# Nanobody design against a DUF3293 domain-containing protein

Target, a DUF3293 domain-containing protein from a Saprospiraceae bacterium: MDDSYRPIDERLLEAFRQTTYRIFDPPVEIRIGQPNAELDALLLRLSRQNWFFITAWNPGARPLSEADNRRRQRTLLDGLRREDWTVLSGESVADAGDWPPEPSYWVAGAGREAAIAWGRKFGQAAVVFGTLYRRPELLWLQ

Starting nanobody (both chains are numbered sequentially): QVQLVESGGGLVQAEGSLRLSCLVSGDTAGVYFEGWYRQAPGKQREFVARINWDGTTNYADSVRGRFTISKDNSKKTLYLQMGSLQPEDTAVYYCRLGGPVSYWGQGTQVTVSS

The two are predicted to dock like this:
Amino acid sequence: MDDSYRPIDERLLEAFRQTTYRIFDPPVEIRIGQPNAELDALLLRLSRQNWFFITAWNPGARPLSEADNRRRQRTLLDGLRREDWTVLSGESVADAGDWPPEPSYWVAGAGREAAIAWGRKFGQAAVVFGTLYRRPELLWLQ
Amino acid sequence: QVQLVESGGGLVQAEGSLRLSCLVSGDTAGVYFEGWYRQAPGKQREFVARINWDGTTNYADSVRGRFTISKDNSKKTLYLQMGSLQPEDTAVYYCRLGGPVSYWGQGTQVTVSS
């Protein structure tokens, strides 16, 4: 039950893998390491190959006030919209279920290096990245 | 390394009060809420109270109105003020930090005599 003896990075990675990453509209649920036909269909409809899932919420998995998180999220969205990318709203929902979902964005048209750069720019411990017909992967940024 | 040190437990008469403390040290990355749980003899560990990252609080129905959770960030201490204590409140009380990462204290005994 208590696994506090394990490295923090390992415990965070486990928690992030035990999470559902949702797109609200169209409704798509993404799981790390699992094939996703609805996600592939969405990418095909958009004529996009690559995507990532990102939030500005609670950087480094360290909670901020709701006001600070909302301000950071607005900055993230404004920045993403300046790129030639598709940006859809969503959230991450942990399997554990004992904390609120984190508002997030699904971003298509951006490659792996962009996913890493944007995740680091907003201080995130990880981002989710994927490619058409490939399994979503978790990119550790710390 | 994160350490949680509970204190303030003990023996108290029914209708009495106690304040539990949980001193938090170390890097608390991944912690989104802080709370108290309890385990009575022969029972499963149960939720008592929680304070969330946005400052909102939640209480188990059995303690609502009698217990108050609070924290002092400058002292890195989580508190549980327990009032109107009854024998049914007798349990080991555990401090918990939860979220993507979770930590448990070792517990402090609270015994309420009639």

None of these binders was made or assayed, so all structures and binding effects are predictions.

## Y32→I

Binder Y32, in CDR1, lay against target A61, P63, W99 and E102, and hydrogen-bonded to E102. Y32→I ranked lower than the starting design. The mutant had no reliable binding pose, perhaps because a short, branched side chain could not replace the broad phenolic ring.

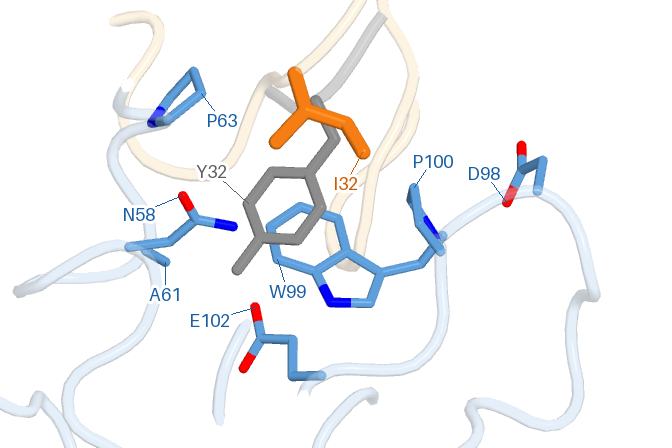
Y32→I with target residues including P63, W99 and E102 (old side chain gray, new one orange, target blue). Throughout, dashed lines are the polar contacts of just the one model drawn; some don't hold up in repeat predictions, and the text doesn't count them.

## G99→L and V101→Y

In CDR3, G99 grazed target W99, while V101 packed against target helix residues I8, R11 and L12. Enlarging both was expected to reduce affinity. No convincing complex emerged. The added bulk may have crowded the loop, though either mutation could have been responsible.

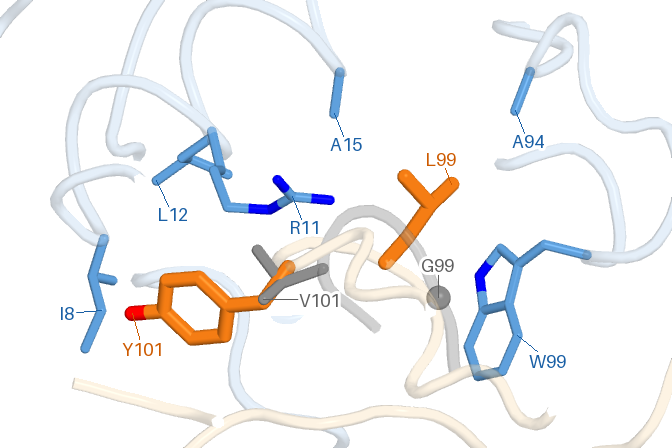
G99→L and V101→Y with target residues including I8, R11, L12 and W99.

## D27→N and G30→D

In CDR1, D27 formed a salt bridge with target R62, and G30 made a backbone-to-backbone hydrogen bond with target A61. The double mutant ranked lower. Its placement was uncertain, and the cause could have been either the lost charge at 27 or a side chain replacing the flexible glycine.

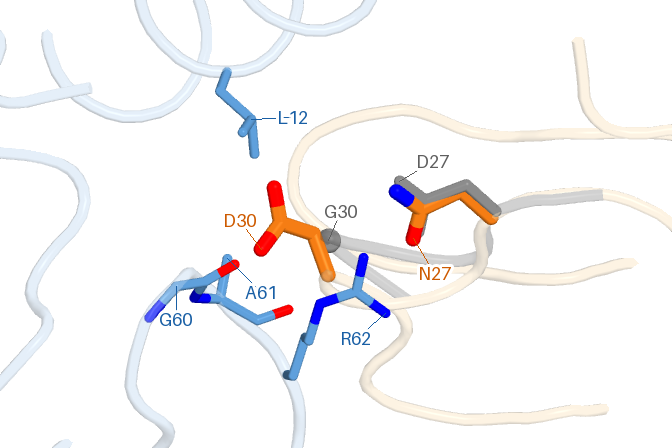
D27→N and G30→D, overlaid on the earlier pose, with target L12, G60, A61 and R62.

## P100→D

The binder's CDR3 residue P100 rested on target L12 and W99. Aspartate here was expected to weaken binding. The mutant could not be positioned with confidence, plausibly because a short, charged side chain is costly to bury against nonpolar groups.

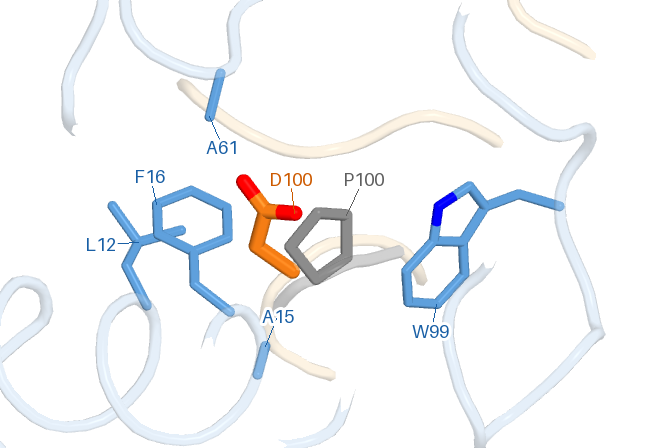
P100→D, overlaid on the earlier pose, with target residues including L12, F16 and W99.

## D27→S

This mutation changed only D27, the salt-bridge partner of target R62. It ranked below the starting design, which remained the best design so far. No dependable pose was found, suggesting that a small, neutral hydroxyl was a poor substitute for the carboxylate.

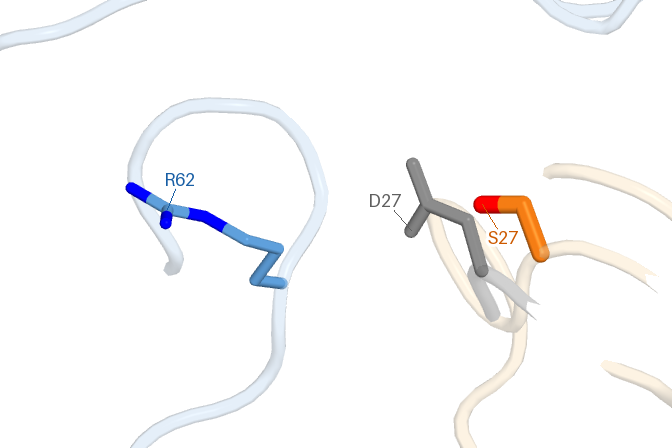
D27→S with target R62.

## A29→P and P100→K

A29 in CDR1 touched target R62, and binder P100 lay on target L12 and W99. Together, the mutations were expected to enhance affinity, and both were carried forward.

P29 reached target I8 and L12 as well as R62, while K100 packed against target A15, F16 and W99. Binder Y103 gained target I8. Binder Y32 picked up target P100 but lost A61, P63 and its hydrogen bond to E102. Proline may have stiffened CDR1, and lysine's long hydrocarbon stem may have suited the nonpolar patch, but their contributions were not separated.

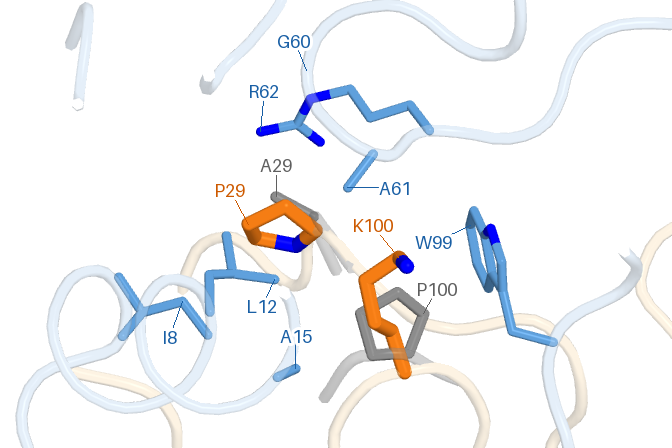
A29→P and P100→K with target residues including I8, L12, A15, R62 and W99.

## Y32→N, V101→E and Y103→W

Binder Y32 now sat on target W99 and P100. In CDR3, V101 contacted target R11 and L12, and Y103 contacted target I8 and R11. The triple mutant ranked far below the best design so far. It had no credible pose, possibly because two packing residues became more polar while a third grew bulkier.

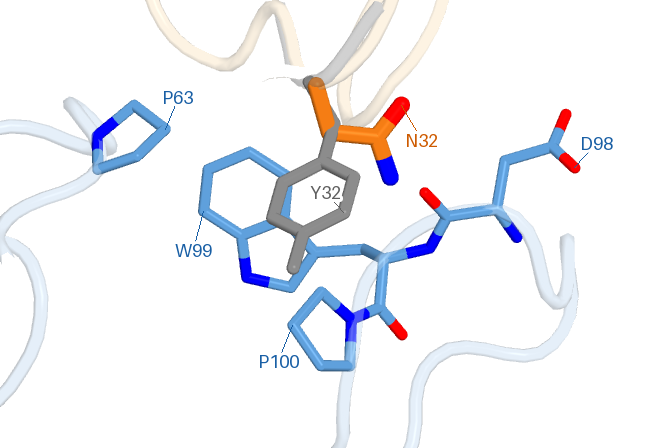
Y32→N from the triple mutant, overlaid on the earlier pose, with target P63, D98, W99 and P100.

## G99→R

Binder G99 made only glancing contact with target A96, D98 and W99. A large reduction in affinity was expected from arginine. Despite the acidic target D98 nearby, no reliable complex formed in the prediction. As with the earlier leucine, there may have been too little room, or the loop may have needed glycine's backbone freedom.

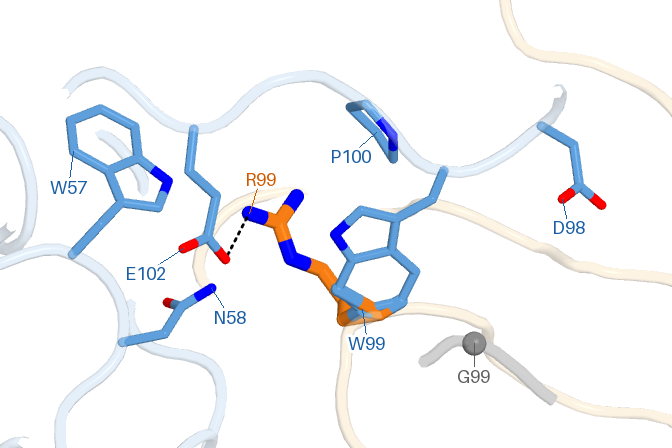
G99→R with target residues including D98, W99 and E102.

## D27→Q

Binder D27 was still paired with target R62. With glutamine in its place, the mutant ranked lower. Q27 hydrogen-bonded to R62 but could not form a salt bridge. Together with the asparagine and serine mutants, this suggested that the negative charge itself mattered.

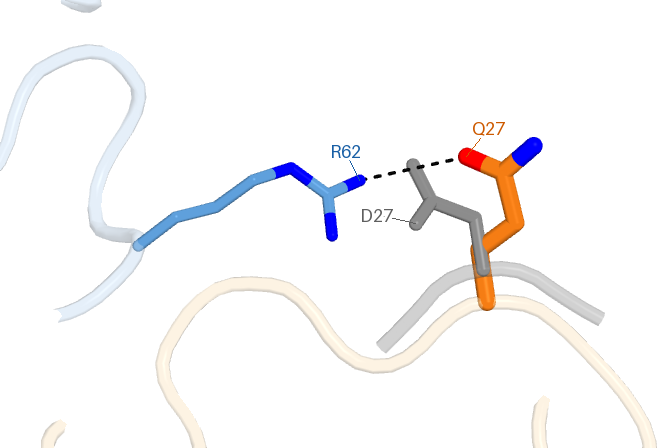
D27→Q with target R62.

## Y32→F, F33→S and V101→A

Binder Y32 packed against target W99 and P100, its CDR1 neighbor F33 against target D98, and V101 against target R11 and L12. This combination was expected to reduce affinity.

F32 spread onto target N58, A61 and P63, S33 hydrogen-bonded to target D98, and binder W53 gained target P100. However, A101 only brushed target I8 and R11, and binder Y103 lost I8. Looser packing on the helix may have outweighed the gains, although all three mutations remained suspects.

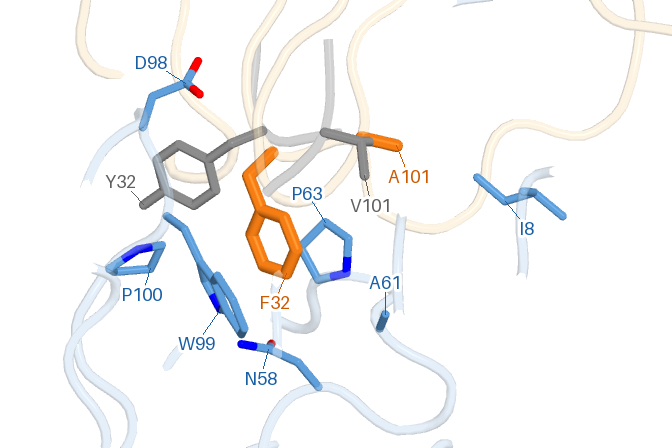
Y32→F and V101→A with target residues including I8, P63, W99 and P100.

## N52→R

N52, in CDR2, had no persistent contact with the target. N52→R ranked higher and became the best design so far. R52 made no lasting contact either, but binder Y32 regained target P63. The benefit may have been indirect, through the positioning of neighboring loops.

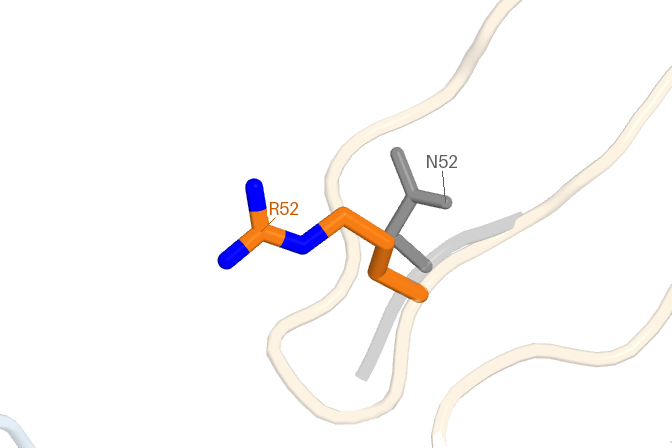
N52→R, with no target residue close enough to draw.

## Y32→F

Binder Y32 lay against target P63, W99 and P100. Removing just its hydroxyl was expected to reduce affinity. F32 touched the same residues, so the contacts did not explain the preference for tyrosine.

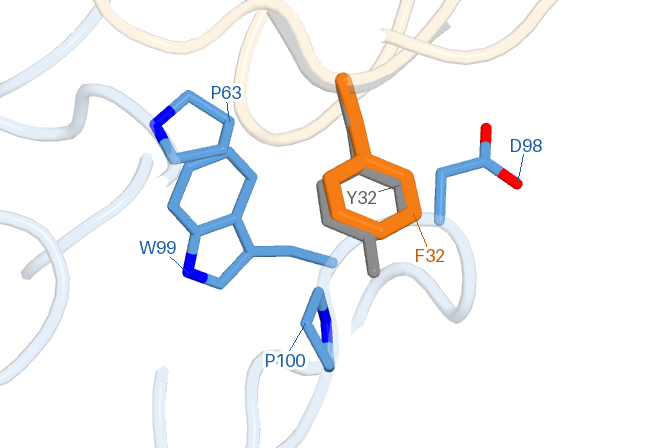
Y32→F with target P63, D98, W99 and P100.

## T56→V

T56 was another CDR2 residue without a stable target contact. Valine was expected to enhance affinity and was kept. V56 also stayed clear of the target, leaving no direct explanation for the gain from swapping a hydroxyl for a methyl group.

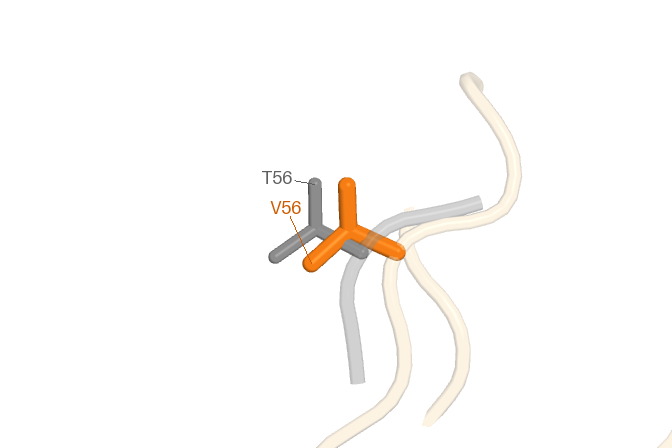
T56→V, with no target residue near enough to show.

## F33→R

The ring of binder F33 rested against target D98. The arginine mutant ranked much lower than the best design so far. R33 formed no salt bridge or other lasting target contact, and binder K100 lost target A15. The ring may have provided support that a flexible, charged side chain could not.

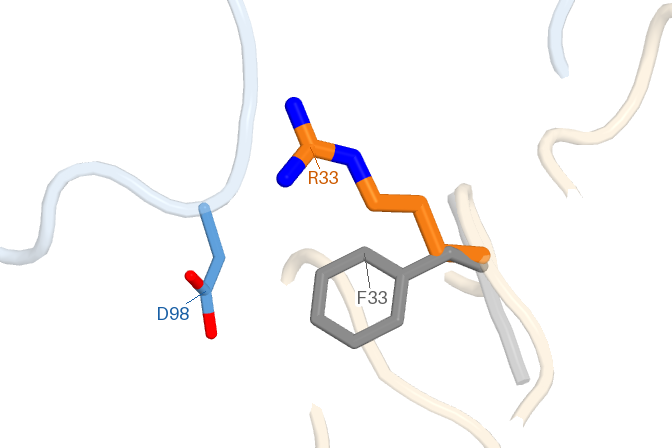
F33→R with target D98.

## P29→G

Binder P29 spanned target I8, L12 and R62. Replacing it with glycine was expected to reduce affinity. G29 only skimmed target L12, G60, A61 and R62, and binder Y103 lost a contact with target S4. Proline's ring probably supplied both packing surface and rigidity.

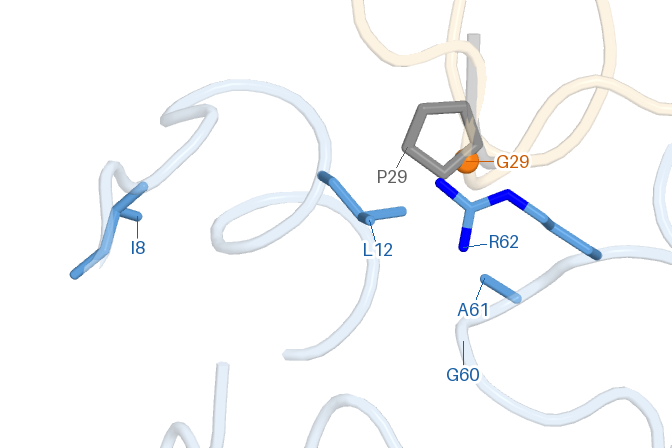
P29→G with target I8, L12, G60, A61 and R62.

## Y32→L

Binder Y32 still covered target P63, W99 and P100. Leucine ranked lower. L32 kept P63 and W99 but lost target P100. Since isoleucine and phenylalanine had also fallen short, hydrophobicity alone seemed insufficient here.

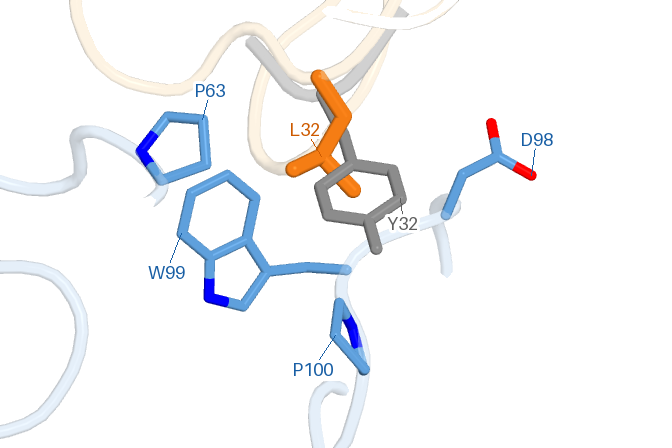
Y32→L with target P63, D98, W99 and P100.

## R96→W, K100→L and Y103→F

In CDR3, R96 formed a salt bridge with target D98, K100 packed against target A15, F16 and W99, and Y103 against target S4, I8 and R11. The three mutations together ranked higher and were retained.

W96 gave up the salt bridge and only grazed D98, F103 kept the tyrosine's contacts, and L100 added target L12 to those of lysine. Leucine plausibly fitted this nonpolar patch better, but no mutant isolated its effect.

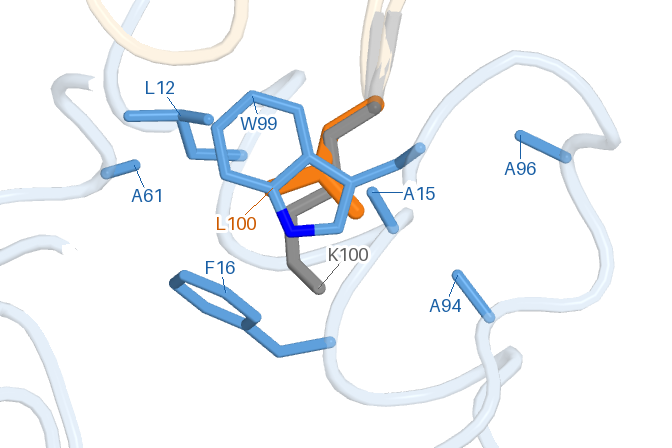
K100→L with target residues including L12, A15, F16 and W99.

## Final design

The best design overall carried A29→P, N52→R, T56→V, R96→W, P100→L and Y103→F. It ranked far above the start, and its interface was predicted with confidence.

Final sequence: QVQLVESGGGLVQAEGSLRLSCLVSGDTPGVYFEGWYRQAPGKQREFVARIRWDGVTNYADSVRGRFTISKDNSKKTLYLQMGSLQPEDTAVYYCWLGGLVSFWGQGTQVTVSS

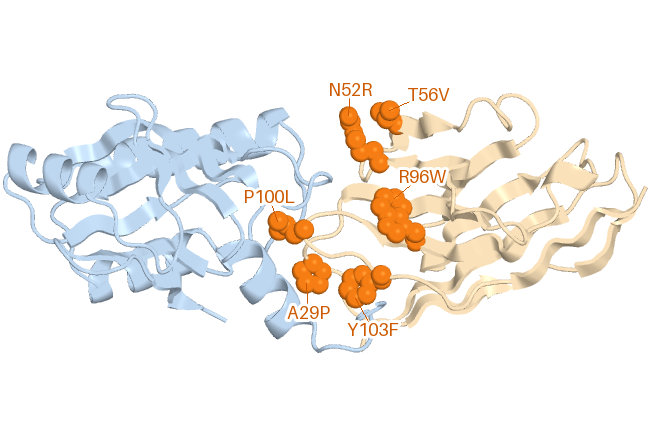
The final complex, with the target in pale blue, the binder in pale orange and side chains that differ from the start as orange spheres.

## What the predictions favored

Along the target helix and the adjacent target W99, the predictions favored nonpolar packing from CDR3. Binder L100 covered target L12, A15, F16 and W99, V101 met R11 and L12, and the ring of F103 lay on S4, I8 and R11. Binder S102 added a backbone hydrogen bond to target R11.

At target R62, they favored a negative charge at binder position 27, with proline at 29 bridging to the helix and the G30 backbone bonded to target A61. Tyrosine was preferred at binder position 32, against target P63, W99 and P100, and phenylalanine at 33, against target D98. In CDR2, W53 covered target P63, L64 and S65 but was never varied, while R52 and V56 helped without steady target contacts.

The predictions argued against neutral residues at binder position 27, glycine at 29, replacing Y32, large side chains at 99 and aspartate at 100. They also gave no support to adding charges for target D98: arginine at binder position 33 or 99 ranked far lower, and the best design did without the original salt bridge from R96.